Side-chain chemistry of a minibinder against an ArsR-type helix-turn-helix protein

Binding a surface that mixes charged side chains, polar backbone and nonpolar groups poses a problem of balance: covering the nonpolar groups is favorable, but any polar group stripped of water needs a new partner. The site considered here is such a surface, on an HTH arsR-type domain-containing protein from Candidatus Shapirobacteria. All structures and binding effects described below are computed, not measured.

Target sequence: MIENIIVSKVRIKLLDVFFSNPGELYHVRGLVRKIEEEINAVRRELANLEKAGIVKKEPRGNRLYYWLNLSYLYYPELLVLFAKYSRLGGQIVKNRNRIGRIVYCVFSGKFVKRLARKEDEVDVFVVGDVVMAELAGLIKAEEERRGREINYTTMTEEEFVFRKKRNDPFLESILRGSRVMILGNEEELLR

Starting binder sequence: EDLFDLLRNRFGFSPREIREFLRYVDKRFGPAAFEALRRAVEKLPPSGFFRFRRRIRRFLREERR

Co-folded model of the target and the binder:
Amino acid sequence: MIENIIVSKVRIKLLDVFFSNPGELYHVRGLVRKIEEEINAVRRELANLEKAGIVKKEPRGNRLYYWLNLSYLYYPELLVLFAKYSRLGGQIVKNRNRIGRIVYCVFSGKFVKRLARKEDEVDVFVVGDVVMAELAGLIKAEEERRGREINYTTMTEEEFVFRKKRNDPFLESILRGSRVMILGNEEELLR
Amino acid sequence: EDLFDLLRNRFGFSPREIREFLRYVDKRFGPAAFEALRRAVEKLPPSGFFRFRRRIRRFLREERR
Repeated sequence: MIENIIVSKVRIKLLDVFFSNPGELYHVRGLVRKIEEEINAVRRELANLEKAGIVKKEPRGNRLYYWLNLSYLYYPELLVLFAKYSRLGGQIVKNRNRIGRIVYCVFSGKFVKRLARKEDEVDVFVVGDVVMAELAGLIKAEEERRGREINYTTMTEEEFVFRKKRNDPFLESILRGSRVMILGNEEELLR
Repeated sequence: EDLFDLLRNRFGFSPREIREFLRYVDKRFGPAAFEALRRAVEKLPPSGFFRFRRRIRRFLREERR
């Protein structure tokens, strides 16, 4: 449980907000509304995160704004951690037995970072014996939260192995892109 | 495997979504199109499944027939 590593509940909630929306600016009252915590606790944790270098702050007019420091030394590691913890990634991990036997669950780097993608690029790729209704339900809920379409696809493990051996162009386009492993071993995926 | 089962089991569409899409196909192209569509969908490669799902999902969002 992430709570056994990061003991502050307020800190976990703030990090979840920042890493779920890299590049977005927040003022203190906006964060209080989003995470539903007491304002002085939020201010203390924001100060701790800024002191640690994880977020930056800047006064703009009569408000103090905070944003994720993309140059933070451990930014890539925390991005992966919160991709597995929050929202769609966390829901897939939590519900993996209902979704089926998952060998790999892969998010594209653009999907995790909220970056624009081409219309035909895959956001979420799952290898395994998937109950499509269960996966589709989680995807639909996340699409509603994000307000944008999520491009996803699946393969059985047998299909994946077959297509990888043949250098299938569709599969290669998925494997060539940057990625975050939600479930499964990246070295095995790429071998 | 019939067209309804293909759309449900391989593509993850709900029965309501499938009925809505098939009504459109019937209205636009007539019932003879169902067998042709079933055979075409059955033979799709993985990239084809991905593109086809996207097209159906967009149709259903627009809710226009």

All mutations are in the 65-residue binder, and all residues numbered above 100 belong to the target. The starting binder meets the site with its fourth helix, which lies against the target's Tyr152–Met155 strand, Phe170 and nearby acidic residues. Each trial modifies the best design so far and is compared with it.

Trial 1 makes F50V in helix 4, where Phe50 packs against the target's Asp120, Val122, Asn151, Tyr152 and Phe170. The mutation is predicted to improve binding and is carried forward. Val50 touches only Asn151, but the binder's Pro46 gains a backbone hydrogen bond to Thr153 and contact with Glu159, while Arg54 forms a salt bridge with Asp120. The smaller side chain may let the helix settle differently.

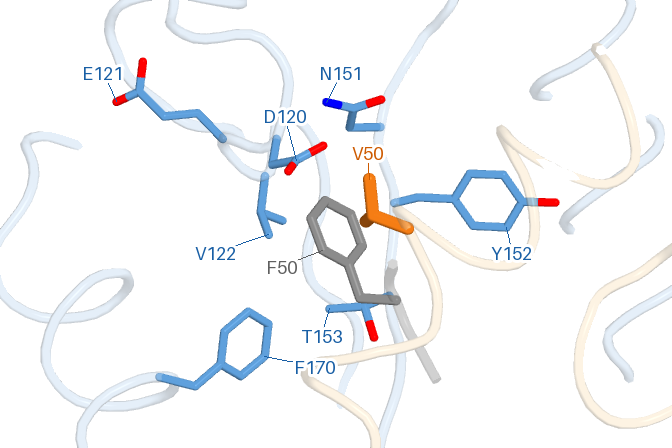
F50V beside target residues including Asn151, Tyr152 and Phe170, with the old side chain gray, the new one orange and the target's residues blue. These views use one predicted model apiece and draw its polar contacts as dashes; the description keeps to bonds found in a majority of the models.

Trial 2 combines R10Q/V41L/E62A. Arg10 in helix 1 grazes the target's Met132, while Val41 in helix 3 and Glu62 in helix 4 have no lasting target contact. The variant ranks far worse and has no reliable binding pose. The contacts do not explain this, and no single mutation can be blamed.

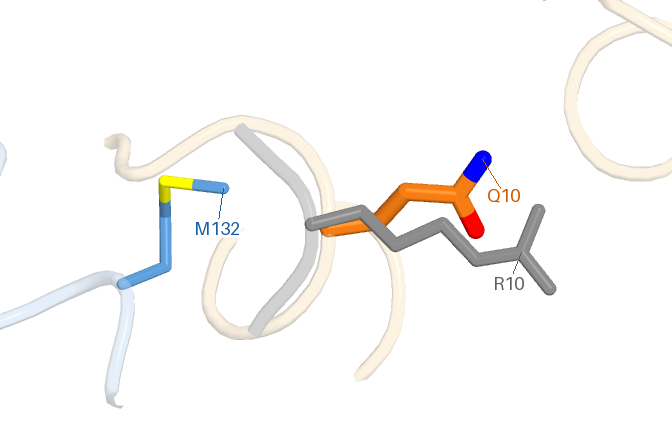
R10Q near the target's Met132.

Trial 3 introduces P45E/S47D/R57P. Pro45, in the loop before helix 4, brushes the target's Arg163; within the helix, Ser47 rests on Phe170 and Arg57 pairs with Glu143. Binding is predicted to be severely impaired, and no dependable pose emerges. Proline removes a salt bridge and tends to break helices, though the added carboxylates could also matter on this acidic surface.

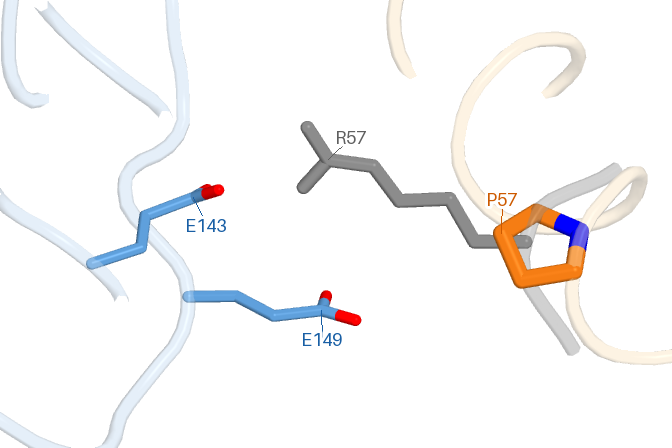
R57P laid onto the earlier design's pose, with the target's Glu143 and Glu149.

In trial 4, N9M replaces a helix 1 asparagine that only skims the target's Met132. This is expected to hurt greatly, leaving the placement of the binder uncertain. So faint a contact offers no explanation.

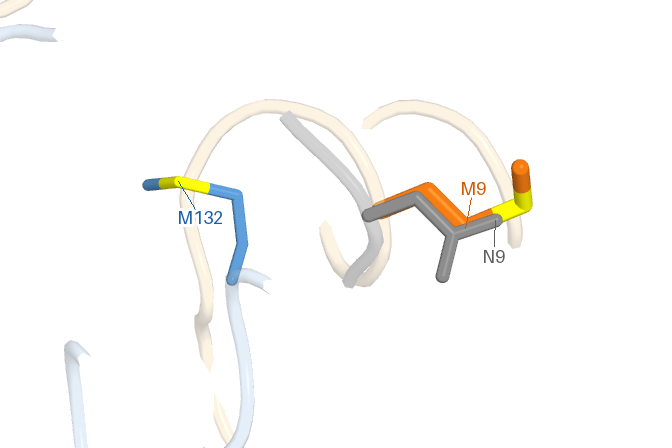
N9M near the target's Met132.

Trial 5 tests I56V at a helix 4 position with no persistent target contact. It ranks better, and Val56 joins Val50 in the best design so far. Valine makes no steady contact either, so any benefit is presumably indirect, perhaps through packing within the binder.

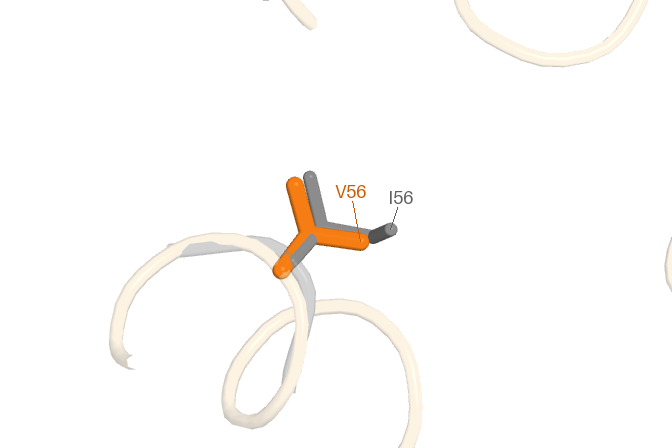
I56V, with no target residue close enough to be drawn.

Trial 6 applies V50F, returning the ring to a position where valine touches the target's Asn151. The reversal is predicted to impair binding, so valine stays. Phe50 also reaches Asp120, Val122 and Phe170, but the binder's Arg54 loses its contact with Glu119 and its salt bridge with Asp120. As in trial 1, the ring's wider packing seems to cost a neighbor its charge pairing in this background.

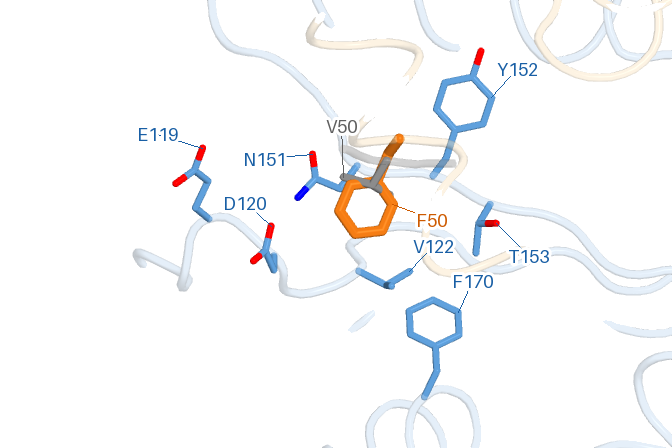
V50F among target residues including Asp120, Val122, Asn151 and Phe170.

By trial 7, Arg61 near the end of helix 4 forms a salt bridge with the target's Glu149, and R61F replaces it. The result ranks far worse, with no credible pose. A phenyl ring cannot balance the carboxylate, which probably accounts for the loss.

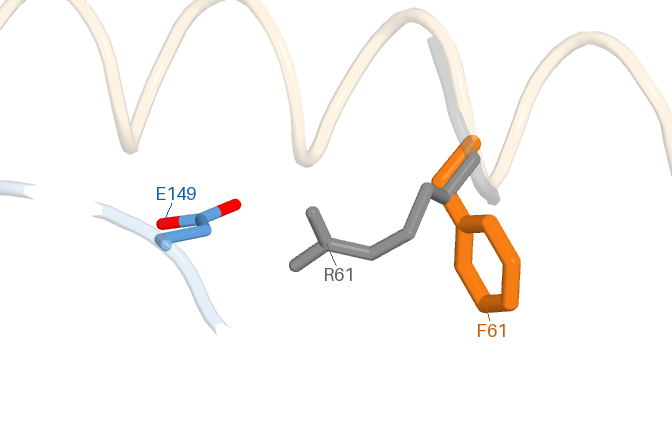
R61F laid onto the earlier design's pose, with the target's Glu149.

Trial 8 puts a polar side chain in place of the same Glu149 partner with R61N. This is expected to hurt badly. Asn61 holds no steady target contact, and although Pro46 picks up Arg163, the bridge from Arg54 to Asp120 disappears. Together, the two substitutions suggest that position 61 needs reach and positive charge, not just polarity.

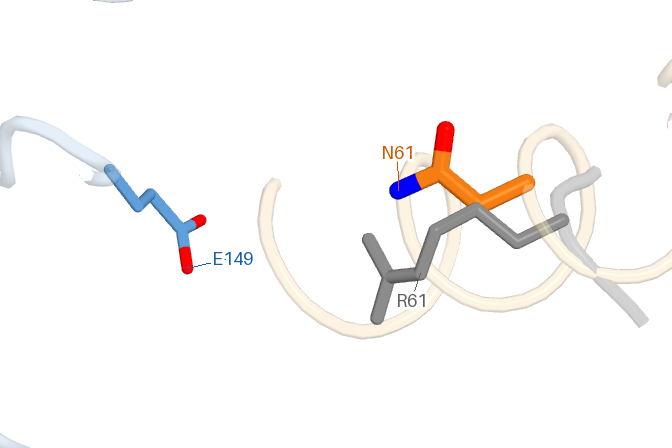
R61N near the target's Glu149.

Trial 9, F49W, enlarges a helix 4 ring that lightly touches the target's Thr153 and Thr154. The design ranks worse. Trp49 touches these threonines just as lightly, and Pro46 loses contact with Glu159. Extra aromatic bulk apparently finds little to pack against here.

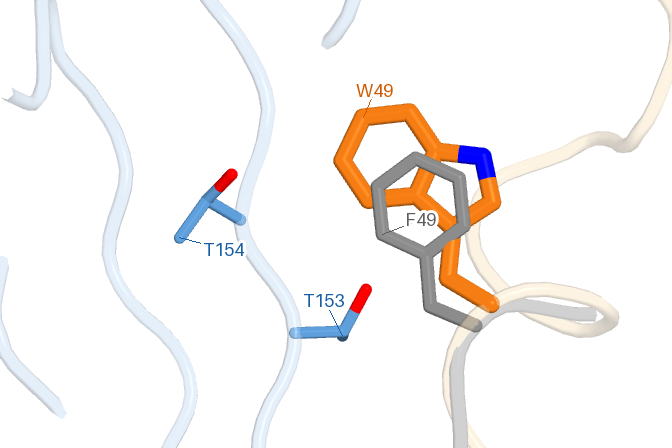
F49W beside the target's Thr153 and Thr154.

Trial 10 combines G12R/P45W/V50M. The loop residue Gly12 grazes the target's Met132 and Ala136, Pro45 grazes Arg163, and Val50 packs against Asn151. The combination is predicted to impair binding severely and yields no trustworthy pose. Replacing both a glycine and a proline could disturb the binder's loops, but the individual effects cannot be separated.

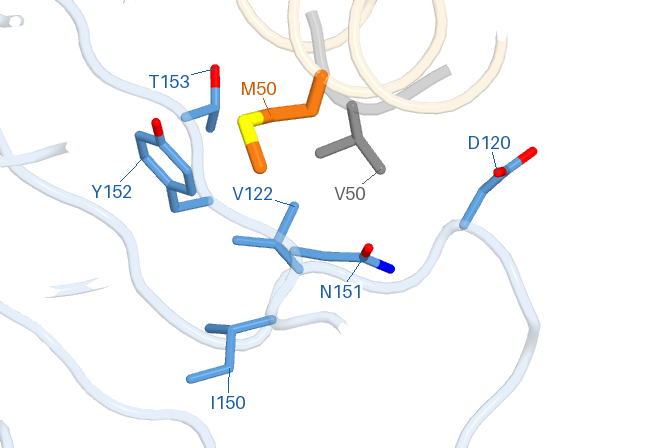
V50M laid onto the earlier design's pose, with target residues including Val122, Asn151 and Tyr152.

Trial 11 makes A40E/F49R/V50F. Ala40 in helix 3 has no stable target contact, Phe49 brushes Thr153 and Thr154, and Val50 touches Asn151. The set is predicted to improve binding, and all three mutations are carried forward alongside Val56. Glu40 makes no steady contact, whereas Arg49 hydrogen-bonds to the Thr154 backbone and forms a salt bridge with Glu159. Phe50 packs against Asp120, Val122, Asn151, Tyr152, Thr153 and Phe170.

Elsewhere in this variant, Arg57 gains a hydrogen bond to the Ile150 backbone, Pro46 trades Thr153 and Glu159 for Phe170, and Arg54 packs against Asp120 instead of forming a salt bridge. Because V50F alone ranks worse in trial 6, its value seems to depend on the accompanying mutations. Arg49 is a plausible partner, though this trial does not isolate it.

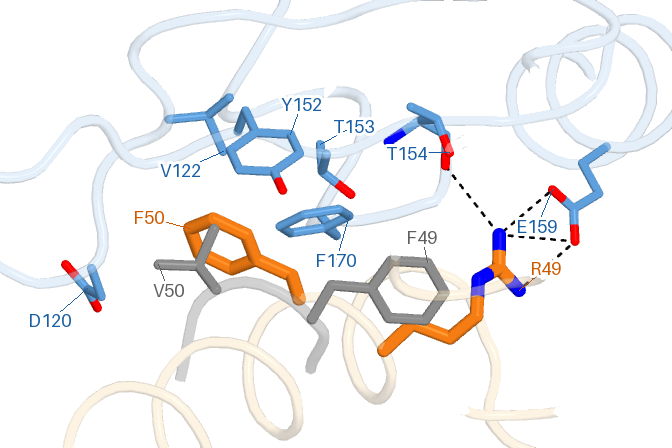
V50F and F49R with target residues including Tyr152, Thr154, Glu159 and Phe170.

Trial 12 introduces R10K/F50M/R58H. Arg10 skims the target's Met132, Phe50 covers the patch around Tyr152 and Phe170, and Arg58 in helix 4 now only brushes Glu119. These mutations are expected to hurt. Lys10 still skims Met132, Met50 keeps the ring's partners except Asp120, and His58 packs against and hydrogen-bonds to Glu149. Pro46 gains contacts, but Arg54 leaves Asp120 and Arg57 loses its bond to Ile150. The losses may outweigh the gains, with no one mutation clearly responsible.

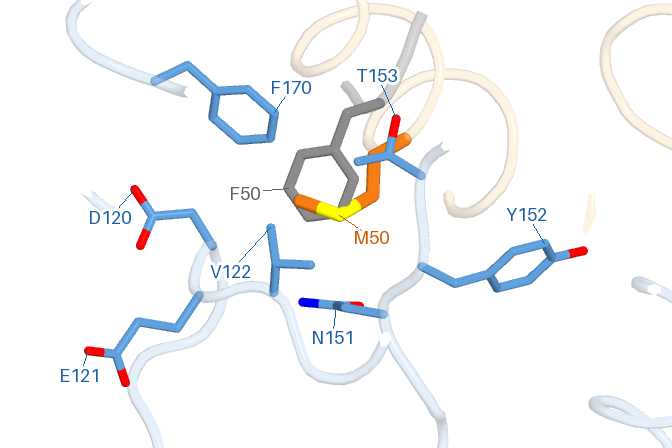
F50M among target residues including Asp120, Val122, Tyr152 and Phe170.

In trial 13, P45Y alone replaces the loop proline that lightly contacts the target's Arg163. It ranks far worse, and the binder cannot be placed with confidence. The same happens in the earlier variants lacking Pro45, suggesting that its rigidity helps set up the start of helix 4.

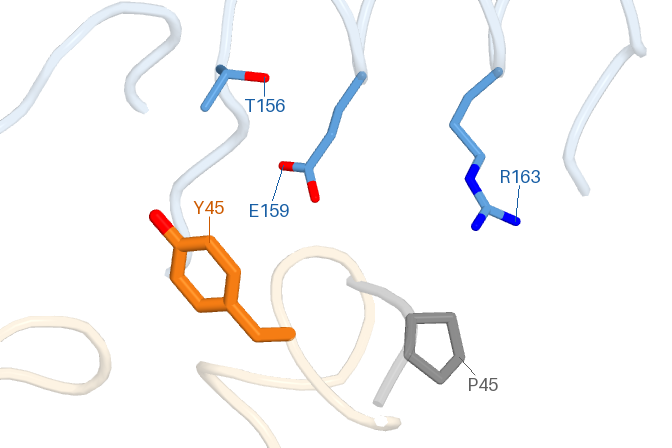
P45Y laid onto the earlier design's pose, with the target's Thr156, Glu159 and Arg163.

Trial 14 tests E17L in helix 2, where Glu17 forms a salt bridge with the target's Lys140. A large impairment of binding is predicted. Leu17 makes no lasting contact and the pose shifts: Arg49 loses Thr154 and Glu159, and Phe50 loses Asp120, while Arg54 pairs with Glu149 and Pro46 reaches Arg163. The Glu17 bridge probably helps hold the whole binder in its orientation.

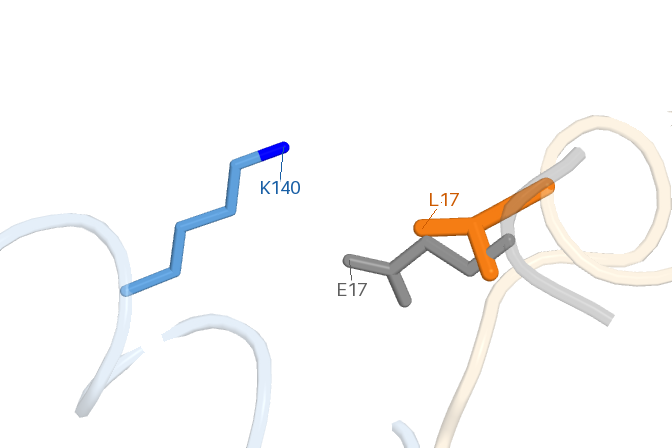
E17L near the target's Lys140.

Trial 15, F50L, puts an aliphatic side chain in place of the ring that spans the target's Asp120, Val122, Asn151–Thr153 and Phe170. The variant ranks worse. Leu50 retains only Asn151, Tyr152 and Phe170; Pro46 gains Arg163, but Arg57 loses its bond to the Ile150 backbone. In this background, the broader ring appears to fit the patch better.

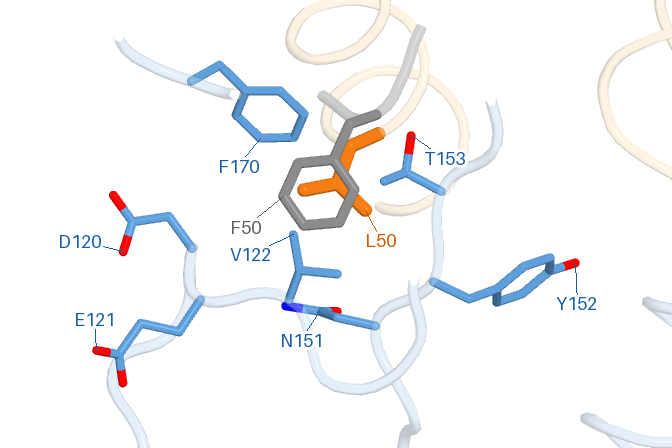
F50L among target residues including Val122, Asn151, Tyr152 and Phe170.

Trial 16 combines R10Q/P45V/R57M, altering the light contacts of Arg10 with Met132 and Pro45 with Arg163, as well as the bonds from Arg57 to Glu143 and the Ile150 backbone. This is expected to hurt greatly, and no reliable pose is found. Methionine cannot replace arginine's polar bonds, but either of the other mutations could contribute.

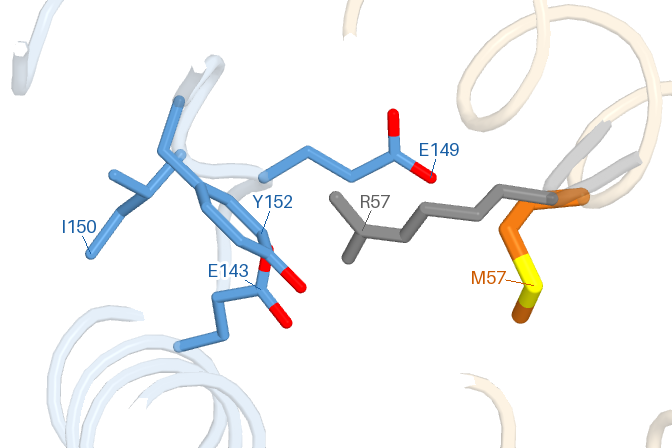
R57M laid onto the earlier design's pose, with the target's Glu143, Glu149, Ile150 and Tyr152.

Trial 17 makes R57F alone, replacing the side chain that bonds to the target's Glu143 and Ile150. The design ranks far worse and lacks a convincing pose. Like proline and methionine, phenylalanine offers neither positive charge nor a side-chain hydrogen-bond donor, which this position seems to require.

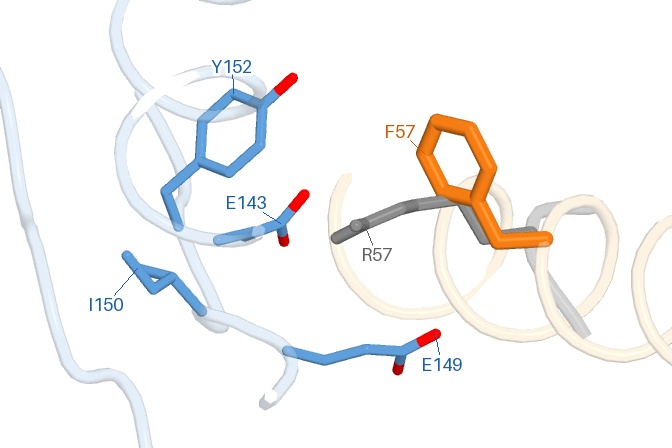
R57F laid onto the earlier design's pose, with the target's Glu143, Glu149, Ile150 and Tyr152.

Trial 18 applies R49Y to the arginine that engages the target's Thr154 backbone and Glu159. The mutation is predicted to impair binding. Tyr49 merely brushes Thr153 and Thr154, as phenylalanine and tryptophan do. Pro46 regains Thr153 and Glu159 and Arg53 gains a hydrogen bond to Tyr152, but contacts from Pro46 to Phe170, Phe50 to Thr153 and Arg54 to Asp120 are lost. This supports a contribution from Arg49 in trial 11, probably through polar bonds that none of the rings makes.

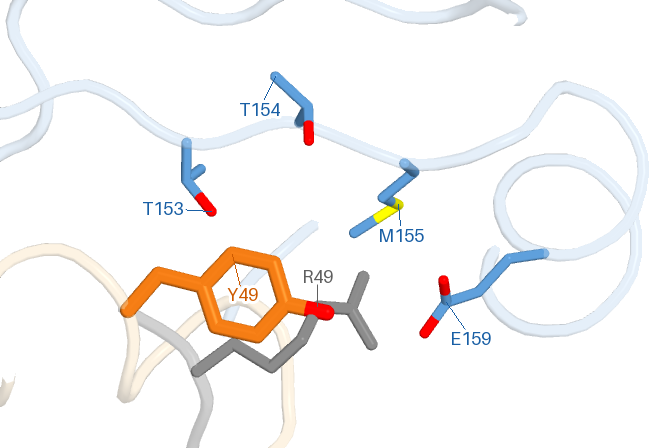
R49Y beside the target's Thr153, Thr154, Met155 and Glu159.

The best design overall is that of trial 11, which differs from the start by A40E/F49R/I56V, with position 50 back at phenylalanine. It ranks far better than the starting binder, and its interface is predicted with confidence.

Final binder sequence: EDLFDLLRNRFGFSPREIREFLRYVDKRFGPAAFEALRREVEKLPPSGRFRFRRRVRRFLREERR

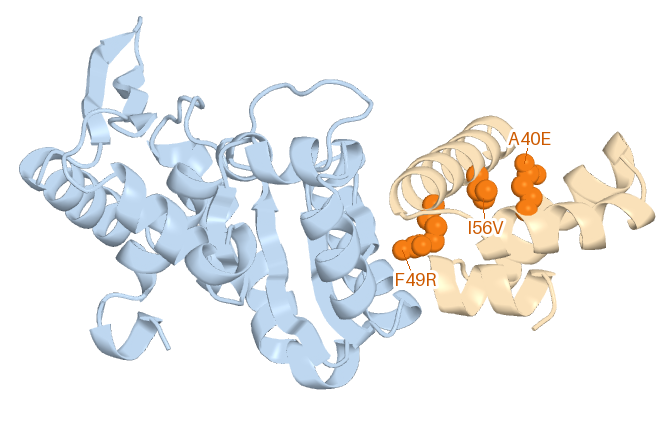
The whole final complex, with the target pale blue, the binder pale orange and the side chains that differ from the start shown as orange spheres.

Against this target, the predictions favor a helix that presents arginines around a compact packing center. The binder's Arg49 pairs with Glu159, Arg57 with Glu143 and Arg61 with Glu149, and Arg49 and Arg57 also bond to target backbone. Arg53 at Tyr152 and Arg54 at Glu119 and Asp120 complete this set, although neither is mutated. From helix 2, an acidic residue at position 17 meets the target's Lys140.

At the center, Pro46 rests on Met155 and Phe170, and Ser47 on Phe170. Position 50 depends on context: phenylalanine ranks above leucine when Arg49 and Glu40 are present, but below valine before they arrive. Valine is preferred to isoleucine at position 56. The predictions argue against uncharged replacements at positions 17, 57 and 61, against aromatic rings at 49, and against treating Asn9 or Pro45 as freely replaceable because they make so little contact with the target.